# An antibody Fv against a helical face of a DUF3349 protein

The surface this antibody covers on its target, a DUF3349 domain-containing protein from Myxococcaceae, is mostly helical. A central helix presents aromatic side chains, alanines, an asparagine and an aspartate, while a neighbouring helix and flanking loops add leucines and charged groups. All structures and binding outcomes here are computed, not measured.

Target sequence: MNSPSYLVNTVALINRAFPGGLSEADYLPLLVVLYPHMSNRNLAEVVSHVTRRDYAFVLNDVYAVGGGAELDPSAVAIVRAQLVAVGLDEWSKAD

Starting Fv: VH: QVQLVQSGAEVKKPGASVKVSCKAFGYTFTDHDMHWVRQAPGQGLEWVGWIRPVYGFKNYAQKFQGRVTMTRDTSISTAYMELSRLRSDDTAVYYCARAAIYSIIFDIWGQGTMVTVSS VL: DIQMTQSPSSVSASVGDRVTIACRASESVEDSLNWYQQRPGKAPQLLIYAASSLHSGVPSRFSGSGSGTDFTLTINSLQPEDFATYYCQQALGKAPTFGGGTKLEIK

In silico complex, binder last:
Amino acid sequence: MNSPSYLVNTVALINRAFPGGLSEADYLPLLVVLYPHMSNRNLAEVVSHVTRRDYAFVLNDVYAVGGGAELDPSAVAIVRAQLVAVGLDEWSKAD
Amino acid sequence: QVQLVQSGAEVKKPGASVKVSCKAFGYTFTDHDMHWVRQAPGQGLEWVGWIRPVYGFKNYAQKFQGRVTMTRDTSISTAYMELSRLRSDDTAVYYCARAAIYSIIFDIWGQGTMVTVSS
Amino acid sequence: DIQMTQSPSSVSASVGDRVTIACRASESVEDSLNWYQQRPGKAPQLLIYAASSLHSGVPSRFSGSGSGTDFTLTINSLQPEDFATYYCQQALGKAPTFGGGTKLEIK
Repeated sequence: MNSPSYLVNTVALINRAFPGGLSEADYLPLLVVLYPHMSNRNLAEVVSHVTRRDYAFVLNDVYAVGGGAELDPSAVAIVRAQLVAVGLDEWSKAD
Repeated sequence: QVQLVQSGAEVKKPGASVKVSCKAFGYTFTDHDMHWVRQAPGQGLEWVGWIRPVYGFKNYAQKFQGRVTMTRDTSISTAYMELSRLRSDDTAVYYCARAAIYSIIFDIWGQGTMVTVSS
Repeated sequence: DIQMTQSPSSVSASVGDRVTIACRASESVEDSLNWYQQRPGKAPQLLIYAASSLHSGVPSRFSGSGSGTDFTLTINSLQPEDFATYYCQQALGKAPTFGGGTKLEIK
């Protein structure tokens, strides 16, 4: 199984959830929602691609999420609901 | 004239706390993460943690978890690092360091604040 | 944490010499490796970022190379103002970490 197809599938999930683009307000909540489903490096790669931010910078934010950095729970819940609505649960069971 | 200006030297007893300030000049404070790095006398550099001023989002090196607090006041373009329950091995020069936008590259450093912890 | 090992810990050289400083990471940091110069009593200053990119205002006698785990900083035609301690820093791991430093002494 090629890493590019997993990357493509995850980018597609995010694009379905955020068809107008990922806002600044949704960036960190997105990391929180996806964190339990992906390796740190795969999550950083996907989000670096989607946001056009430097990979090492995004990976540093992923590490902060994994260390329990505080975020507004309602902002996280909103982003989680958007992802569930476009197939997060089905996506998390694939591959 | 991009620069970071830190508060003056501190002498503390073991068990006390210290709060070091770092004021930014010549750039948009909220566009750049602020990191803190320390250097014990005659030793190398040790990363303490960082804060994203626009949101207050932060992360600390595991060694300092529970003893360090990083805050900022965006109205005066100032970051703070507070270290509690000081020990003699916390004696060091404490630097604030600006990260270049969207990076972990420390392109501007403060002059350093010497914190001496002695009984 | 990713351990960064610098060698040598110190080096003595003459003005005009070519000096090479090595930095090794305990695991791959790709090209996320920066170099800093620290003159005595001063804060560190950025020299090189992303393994080989020269920071603005840094003399062209400085160059960086490497990727993965093995990196070098090279100073061509050493000048008296290059007397300093040099640190590598990786930016890919959970915490940025620095090498132990290399003190460059002028003969």

Numbering is sequential along each chain, not by an antibody scheme, and binder residues are labelled VH or VL.

At the start, VH R52 forms a salt bridge with target D61, and VH F57 lies against target L28, A64, A69 and L71. VH W50 and VH I104 meet target N60, VH N59 meets target A64, and VH Y102 rests on target R53 and F57. VL L92 covers target Y55 and A56, while VL K94 reaches target Y63. Each step is compared with the baseline, the best design so far.

## CDR-H2 and the central helix

Step 1. Model output for VH R52Y shows greatly impaired binding. The variant cannot be placed reliably on the target. Tyrosine lacks the positive charge that pairs arginine with target D61, so losing that salt bridge is a plausible cause. The baseline stays.

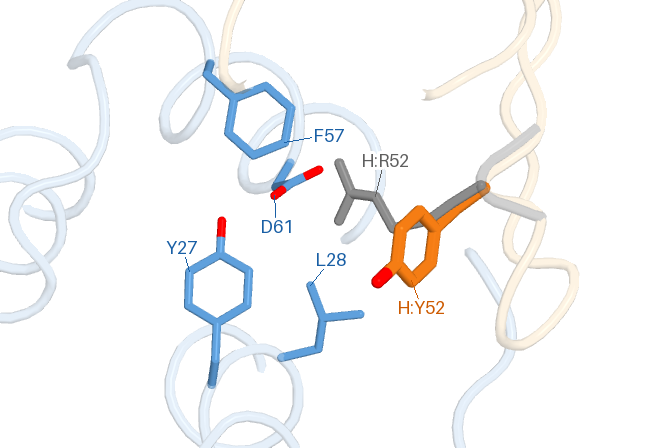
VH R52Y laid onto the earlier pose, with the old side chain gray, the new one orange, and target Y27, L28, F57 and D61 blue. In every panel, a dashed line is a polar contact in that particular model; the text goes by what most predictions agree on, which may be fewer bonds.

Step 2. For the VH W50T variant, predicted binding improves greatly. Tryptophan leans on target N60, whereas threonine makes no lasting contact. Instead, the backbones of VL A91 and VL G93 hydrogen-bond to that asparagine, and VH Y55 reaches target E24. In this setting, removing the large ring may let CDR-L3 approach the amide. VH W50T joins the baseline.

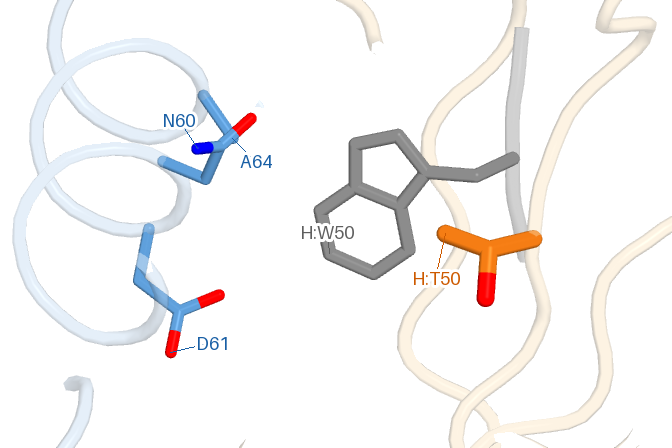
VH W50T beside target N60, D61 and A64.

## CDR-H3 and the region around target F57

Step 3. Should the binder carry VH Y102G, its affinity is expected to fall sharply. The tyrosine hydrogen-bonds to target E24 and lies over target R53 and F57; glycine offers only a backbone hydrogen bond to target N60. VH K58 gains a backbone bond with target E70 and VH S103 settles against target F57, but VH R52 and VH I104 leave that ring, and VL L92 leaves target Y55. A side chain here seems to help hold the pose, and tyrosine stays.

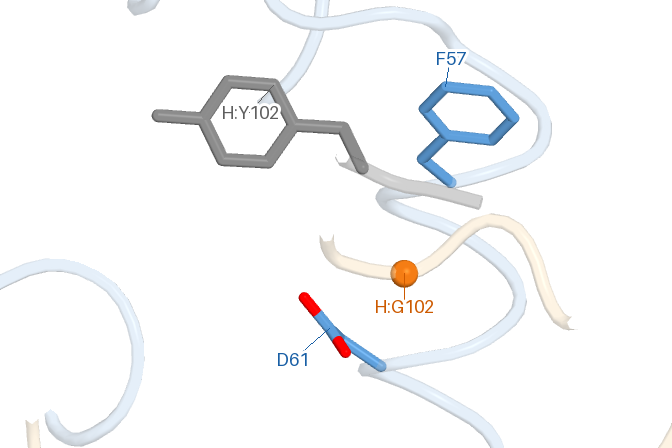
VH Y102G near target F57 and D61, with the old binder laid onto the new pose.

Step 4. With VH Y102D, modelled binding is essentially unaffected. Aspartate gives up the hydrogen bond to target E24, but still contacts target R53 and F57 and forms a salt bridge with the arginine. One polar interaction apparently compensates for another, an exchange that glycine's backbone bond does not achieve. The baseline keeps tyrosine.

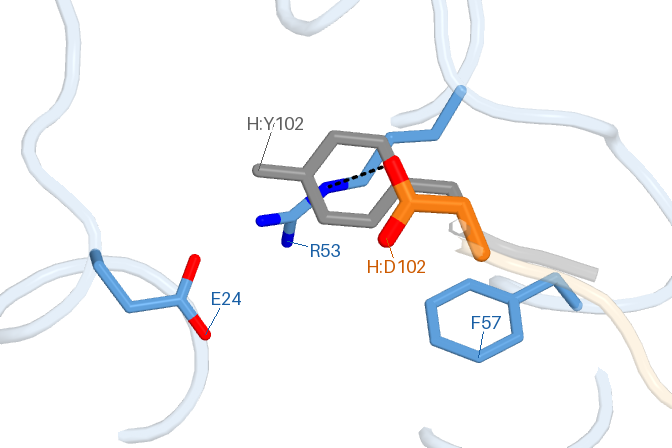
VH Y102D with target E24, R53 and F57.

Step 5. The model reports severely impaired binding for VH S103W. Serine only grazes target F57, and the variant has no dependable placement. The indole may be too large for this space, so nearness to an aromatic residue need not mean room for stacking. Serine remains.

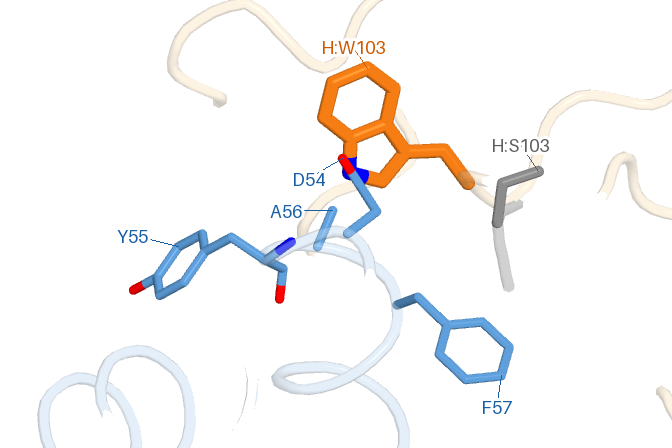
VH S103W laid onto the earlier pose, near target D54, Y55, A56 and F57.

## The margins of the interface

Step 6. For the variant combining VH V54H, VH N59V and VH S103V, computed binding deteriorates greatly. The original residues lightly brush target E24, A64 and F57, respectively. The new complex is too uncertain to read, so no single mutation can be blamed, and none is kept.

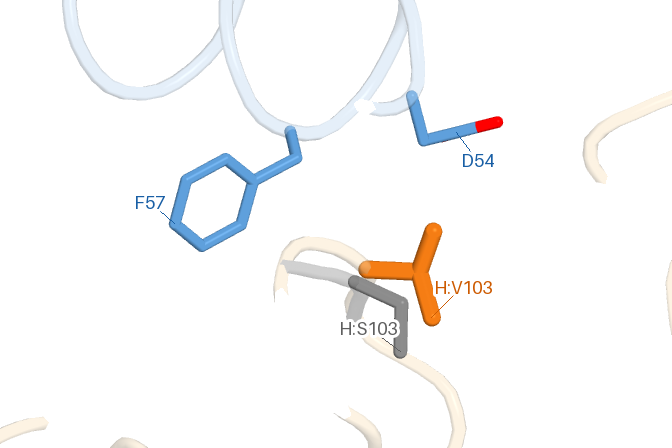
VH S103V laid onto the earlier pose, beside target D54 and F57.

Step 7. Should the binder carry VH D33E, VH F57S and VL S32D, its predicted affinity will fall steeply. No reliable pose emerges. Serine removes the ring that covers target L28, A64 and A69, whereas VH D33 and VL S32 only skim target F57 and A56, respectively. Lost hydrophobic burial is a reasonable suspect, although the acidic mutations may also contribute. All are dropped.

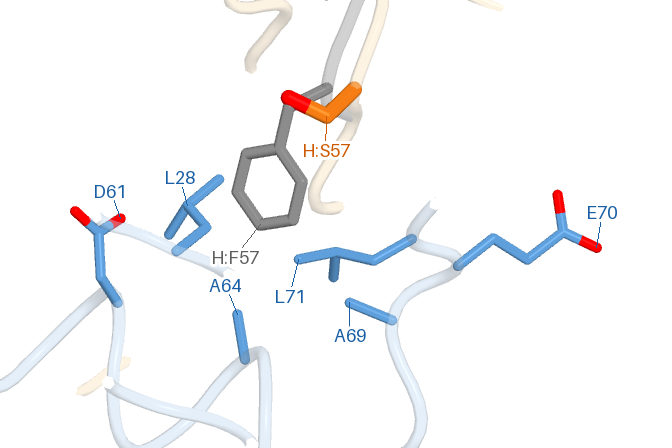
VH F57S laid onto the earlier pose, among target L28, A64, A69 and L71.

Step 8. As for VH D33L, modelled binding suffers badly. The aspartate makes only glancing contact with target F57, yet the leucine variant finds no convincing position. The contacts do not explain this; perhaps aspartate helps shape the surrounding loops. It is retained.

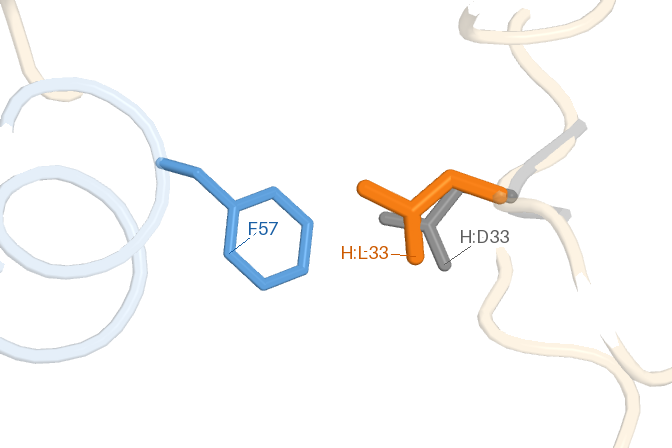
VH D33L laid onto the earlier pose, next to target F57.

## CDR-L3 and the neighbouring VH loops

Step 9. Model output for VH Y102D with VL A91S and VL L92Y shows greatly impaired binding. In the baseline, the VL A91 backbone bonds to target N60, and VL L92 fits against target Y55, A56 and L59; the variant's contacts are uncertain. Since VH Y102D alone is tolerated, suspicion falls on the VL mutations or on the combination. The baseline stands.

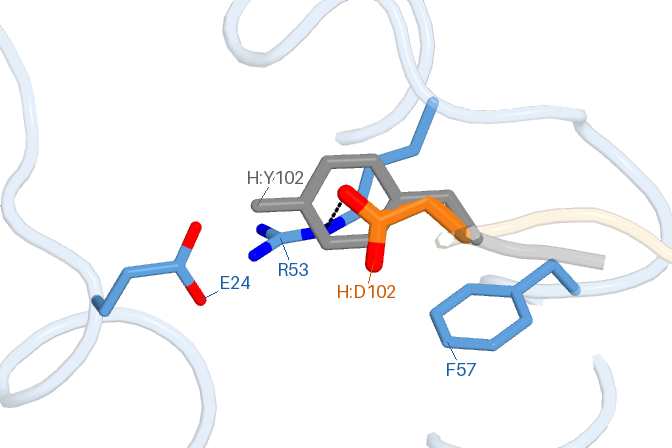
VH Y102D shown with target E24, R53 and F57.

Step 10. For the VL A91T variant, predicted binding improves. Threonine preserves the backbone hydrogen bond to target N60, and VH Y102 gains a backbone-to-backbone bond with target D54. Because the new contact lies on the other chain, the branched side chain may act by adjusting how the loops sit together. The baseline now carries VH W50T and VL A91T.

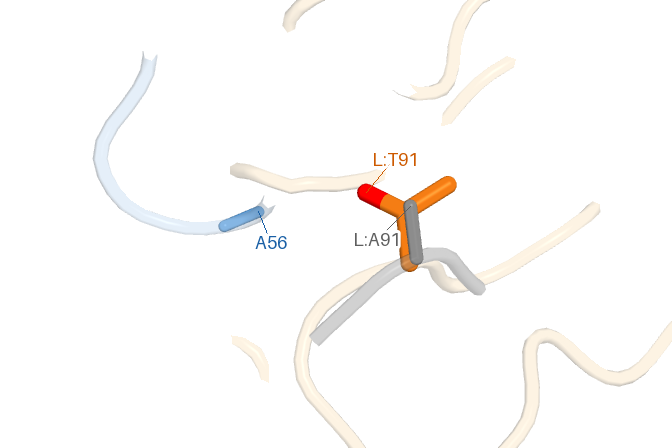
VL A91T beside target A56.

Step 11. Should the binder carry VH T50W, VH R52K and VH S103T, its affinity is expected to fall. Tryptophan gains contact with target A64. Lysine keeps the salt bridge to target D61 but moves from target F57 to L28, and threonine loosens serine's contact with target D54. VH Y55 bonds to the target E24 backbone, while VH D33 meets target F57 and nears the like-charged target D61. Repulsion may contribute, but the mutations cannot be separated here, and none is adopted.

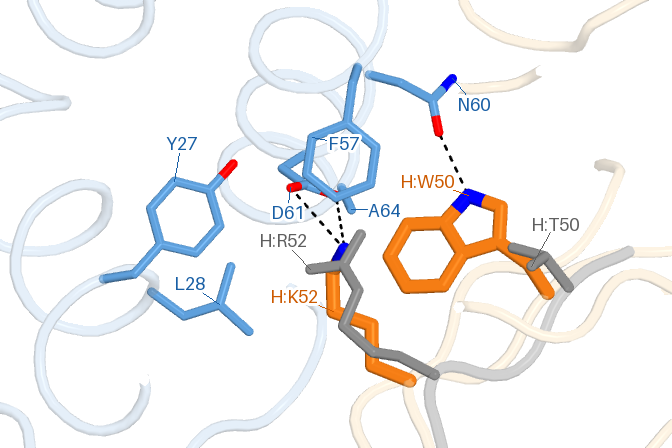
VH R52K and VH T50W with target L28, F57, N60, D61 and A64.

Step 12. In the case of VH I101K, computed binding suffers greatly. Neither side chain holds a persistent contact with the target, so the contacts offer no explanation. A charge in place of a hydrophobic group might disturb CDR-H3 itself. Isoleucine stays.

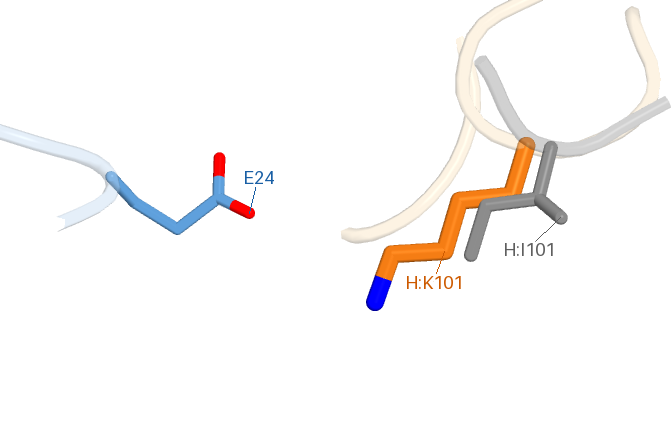
VH I101K with target E24.

Step 13. The model reports impaired binding for VH R52K alone. Again the salt bridge to target D61 survives while the side chain trades target F57 for L28. VH Y55 bonds to the target E24 backbone and VH N59 meets target A64, without making up the difference. Charge alone seems insufficient: arginine's flat guanidinium group can pair with a carboxylate while lying against a ring. Arginine is kept.

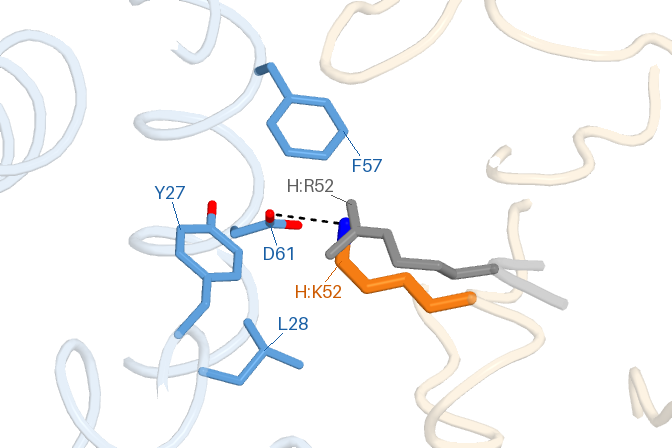
VH R52K among target Y27, L28, F57 and D61.

## The loops across target F57, N60 and D61

Step 14. For the variant with VH F57Y, VH Y102F and VL T91V, predicted binding deteriorates sharply. Its pose is unresolved. The mutations add a hydroxyl by the hydrophobic target L28, A64 and A69, remove the hydroxyl available to target E24, and make VL position 91 nonpolar. Any of these could matter, and none carries forward.

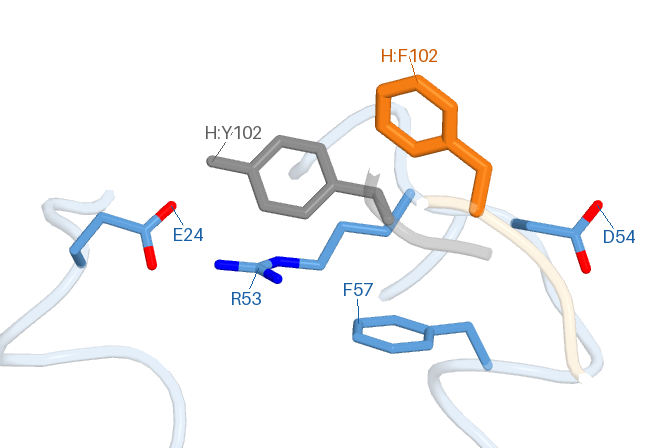
VH Y102F with target E24, R53, D54 and F57.

Step 15. Should the binder carry VH T50W, VH I104L and VL P96L, its predicted affinity will rise. Tryptophan returns to target N60, which VL L96 now lightly brushes. VH L104 keeps isoleucine's contacts with target F57 and N60 and adds target A56. VH F57 extends to target D61 and L71, and VH N59 meets target A64. Meanwhile, the backbone bonds from VL T91 and VL G93 to target N60, and from VH Y102 to target D54, disappear.

Broader packing seems to outweigh the lost hydrogen bonds, though no one mutation earns the credit. Read beside step 2, this suggests that the best size at VH position 50 depends on its neighbours. All three mutations enter the baseline.

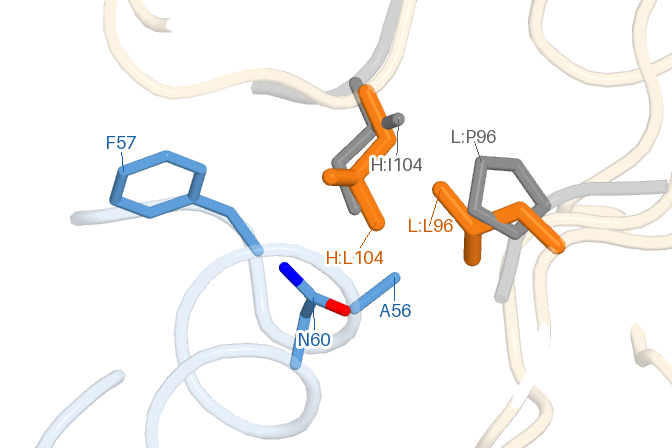
VH I104L and VL P96L beside target A56, F57 and N60.

Step 16. With VH R52K, VH N59T and VL T91S together, modelled binding suffers greatly. Lysine again keeps its salt bridge but leaves target F57 for L28. VH T59 has less contact with target A64, and VL S91, like threonine, only skims target A56. VH Y102 regains its bond to target D54, but VH F57 withdraws from target D61 as the acidic VH D33 approaches it. Lysine probably accounts for part of the loss, given step 13. The baseline is unchanged.

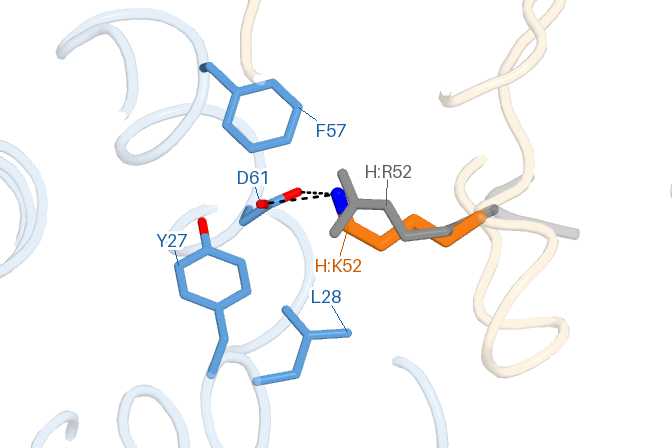
VH R52K shown with target Y27, L28, F57 and D61.

Step 17. Model output for VH R52M shows severely impaired binding. Methionine rests against target L28, giving up both target F57 and the salt bridge. Target D61 also loses VH F57 and lies close to VH D33. A new hydrogen bond from VH W50 to target N60 and contact between VH Y55 and target L71 do not compensate. Arginine, which stays, may help by offsetting the neighbouring negative charges.

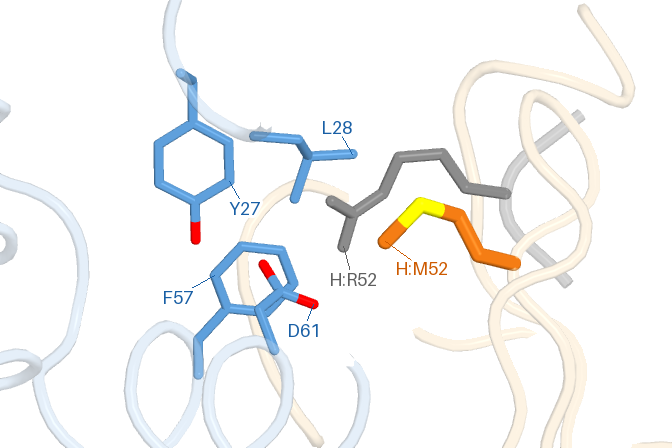
VH R52M among target Y27, L28, F57 and D61.

## The interface as a whole

The best design comes from step 15 and is predicted to bind far better than the start. It differs by VH I104L, VL A91T and VL P96L, with VH position 50 back at tryptophan.

Final Fv: VH: QVQLVQSGAEVKKPGASVKVSCKAFGYTFTDHDMHWVRQAPGQGLEWVGWIRPVYGFKNYAQKFQGRVTMTRDTSISTAYMELSRLRSDDTAVYYCARAAIYSLIFDIWGQGTMVTVSS VL: DIQMTQSPSSVSASVGDRVTIACRASESVEDSLNWYQQRPGKAPQLLIYAASSLHSGVPSRFSGSGSGTDFTLTINSLQPEDFATYYCQQTLGKALTFGGGTKLEIK

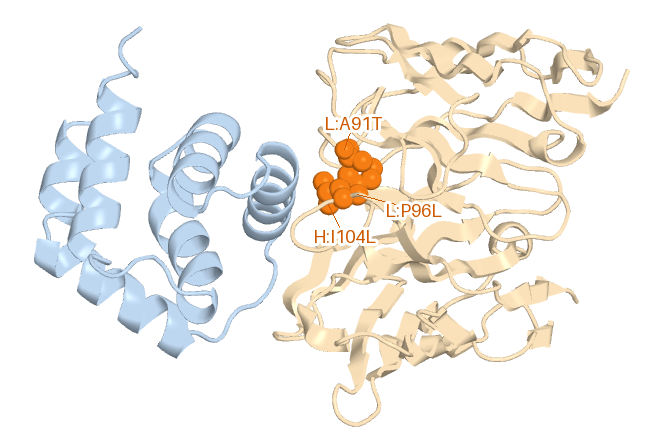
The final complex, with the target pale blue, the binder pale orange and side chains that differ from the start as orange spheres.

The predictions favor arginine at VH 52, pairing with target D61 while touching target F57. Around it they favor hydrophobic cover: VH F57 over target L28, A64, V65, A69 and L71, and VL L92 over target Y55, A56 and L59, although neither is mutated alone. VH 102 calls for a side chain that reaches target R53 and F57 and makes a polar interaction, as tyrosine and aspartate both do. Near target N60, threonine at VH 50 with CDR-L3 backbone bonds serves well, but VH W50 together with leucines at VH 104 and VL 96 ranks higher. Threonine is preferred to alanine at VL 91.

The predictions disfavor replacing VH R52, even with lysine, as well as glycine at VH 102, tryptophan at VH 103, leucine at VH 33 and lysine at VH 101. The last three warn that a position with little target contact is not necessarily free to change.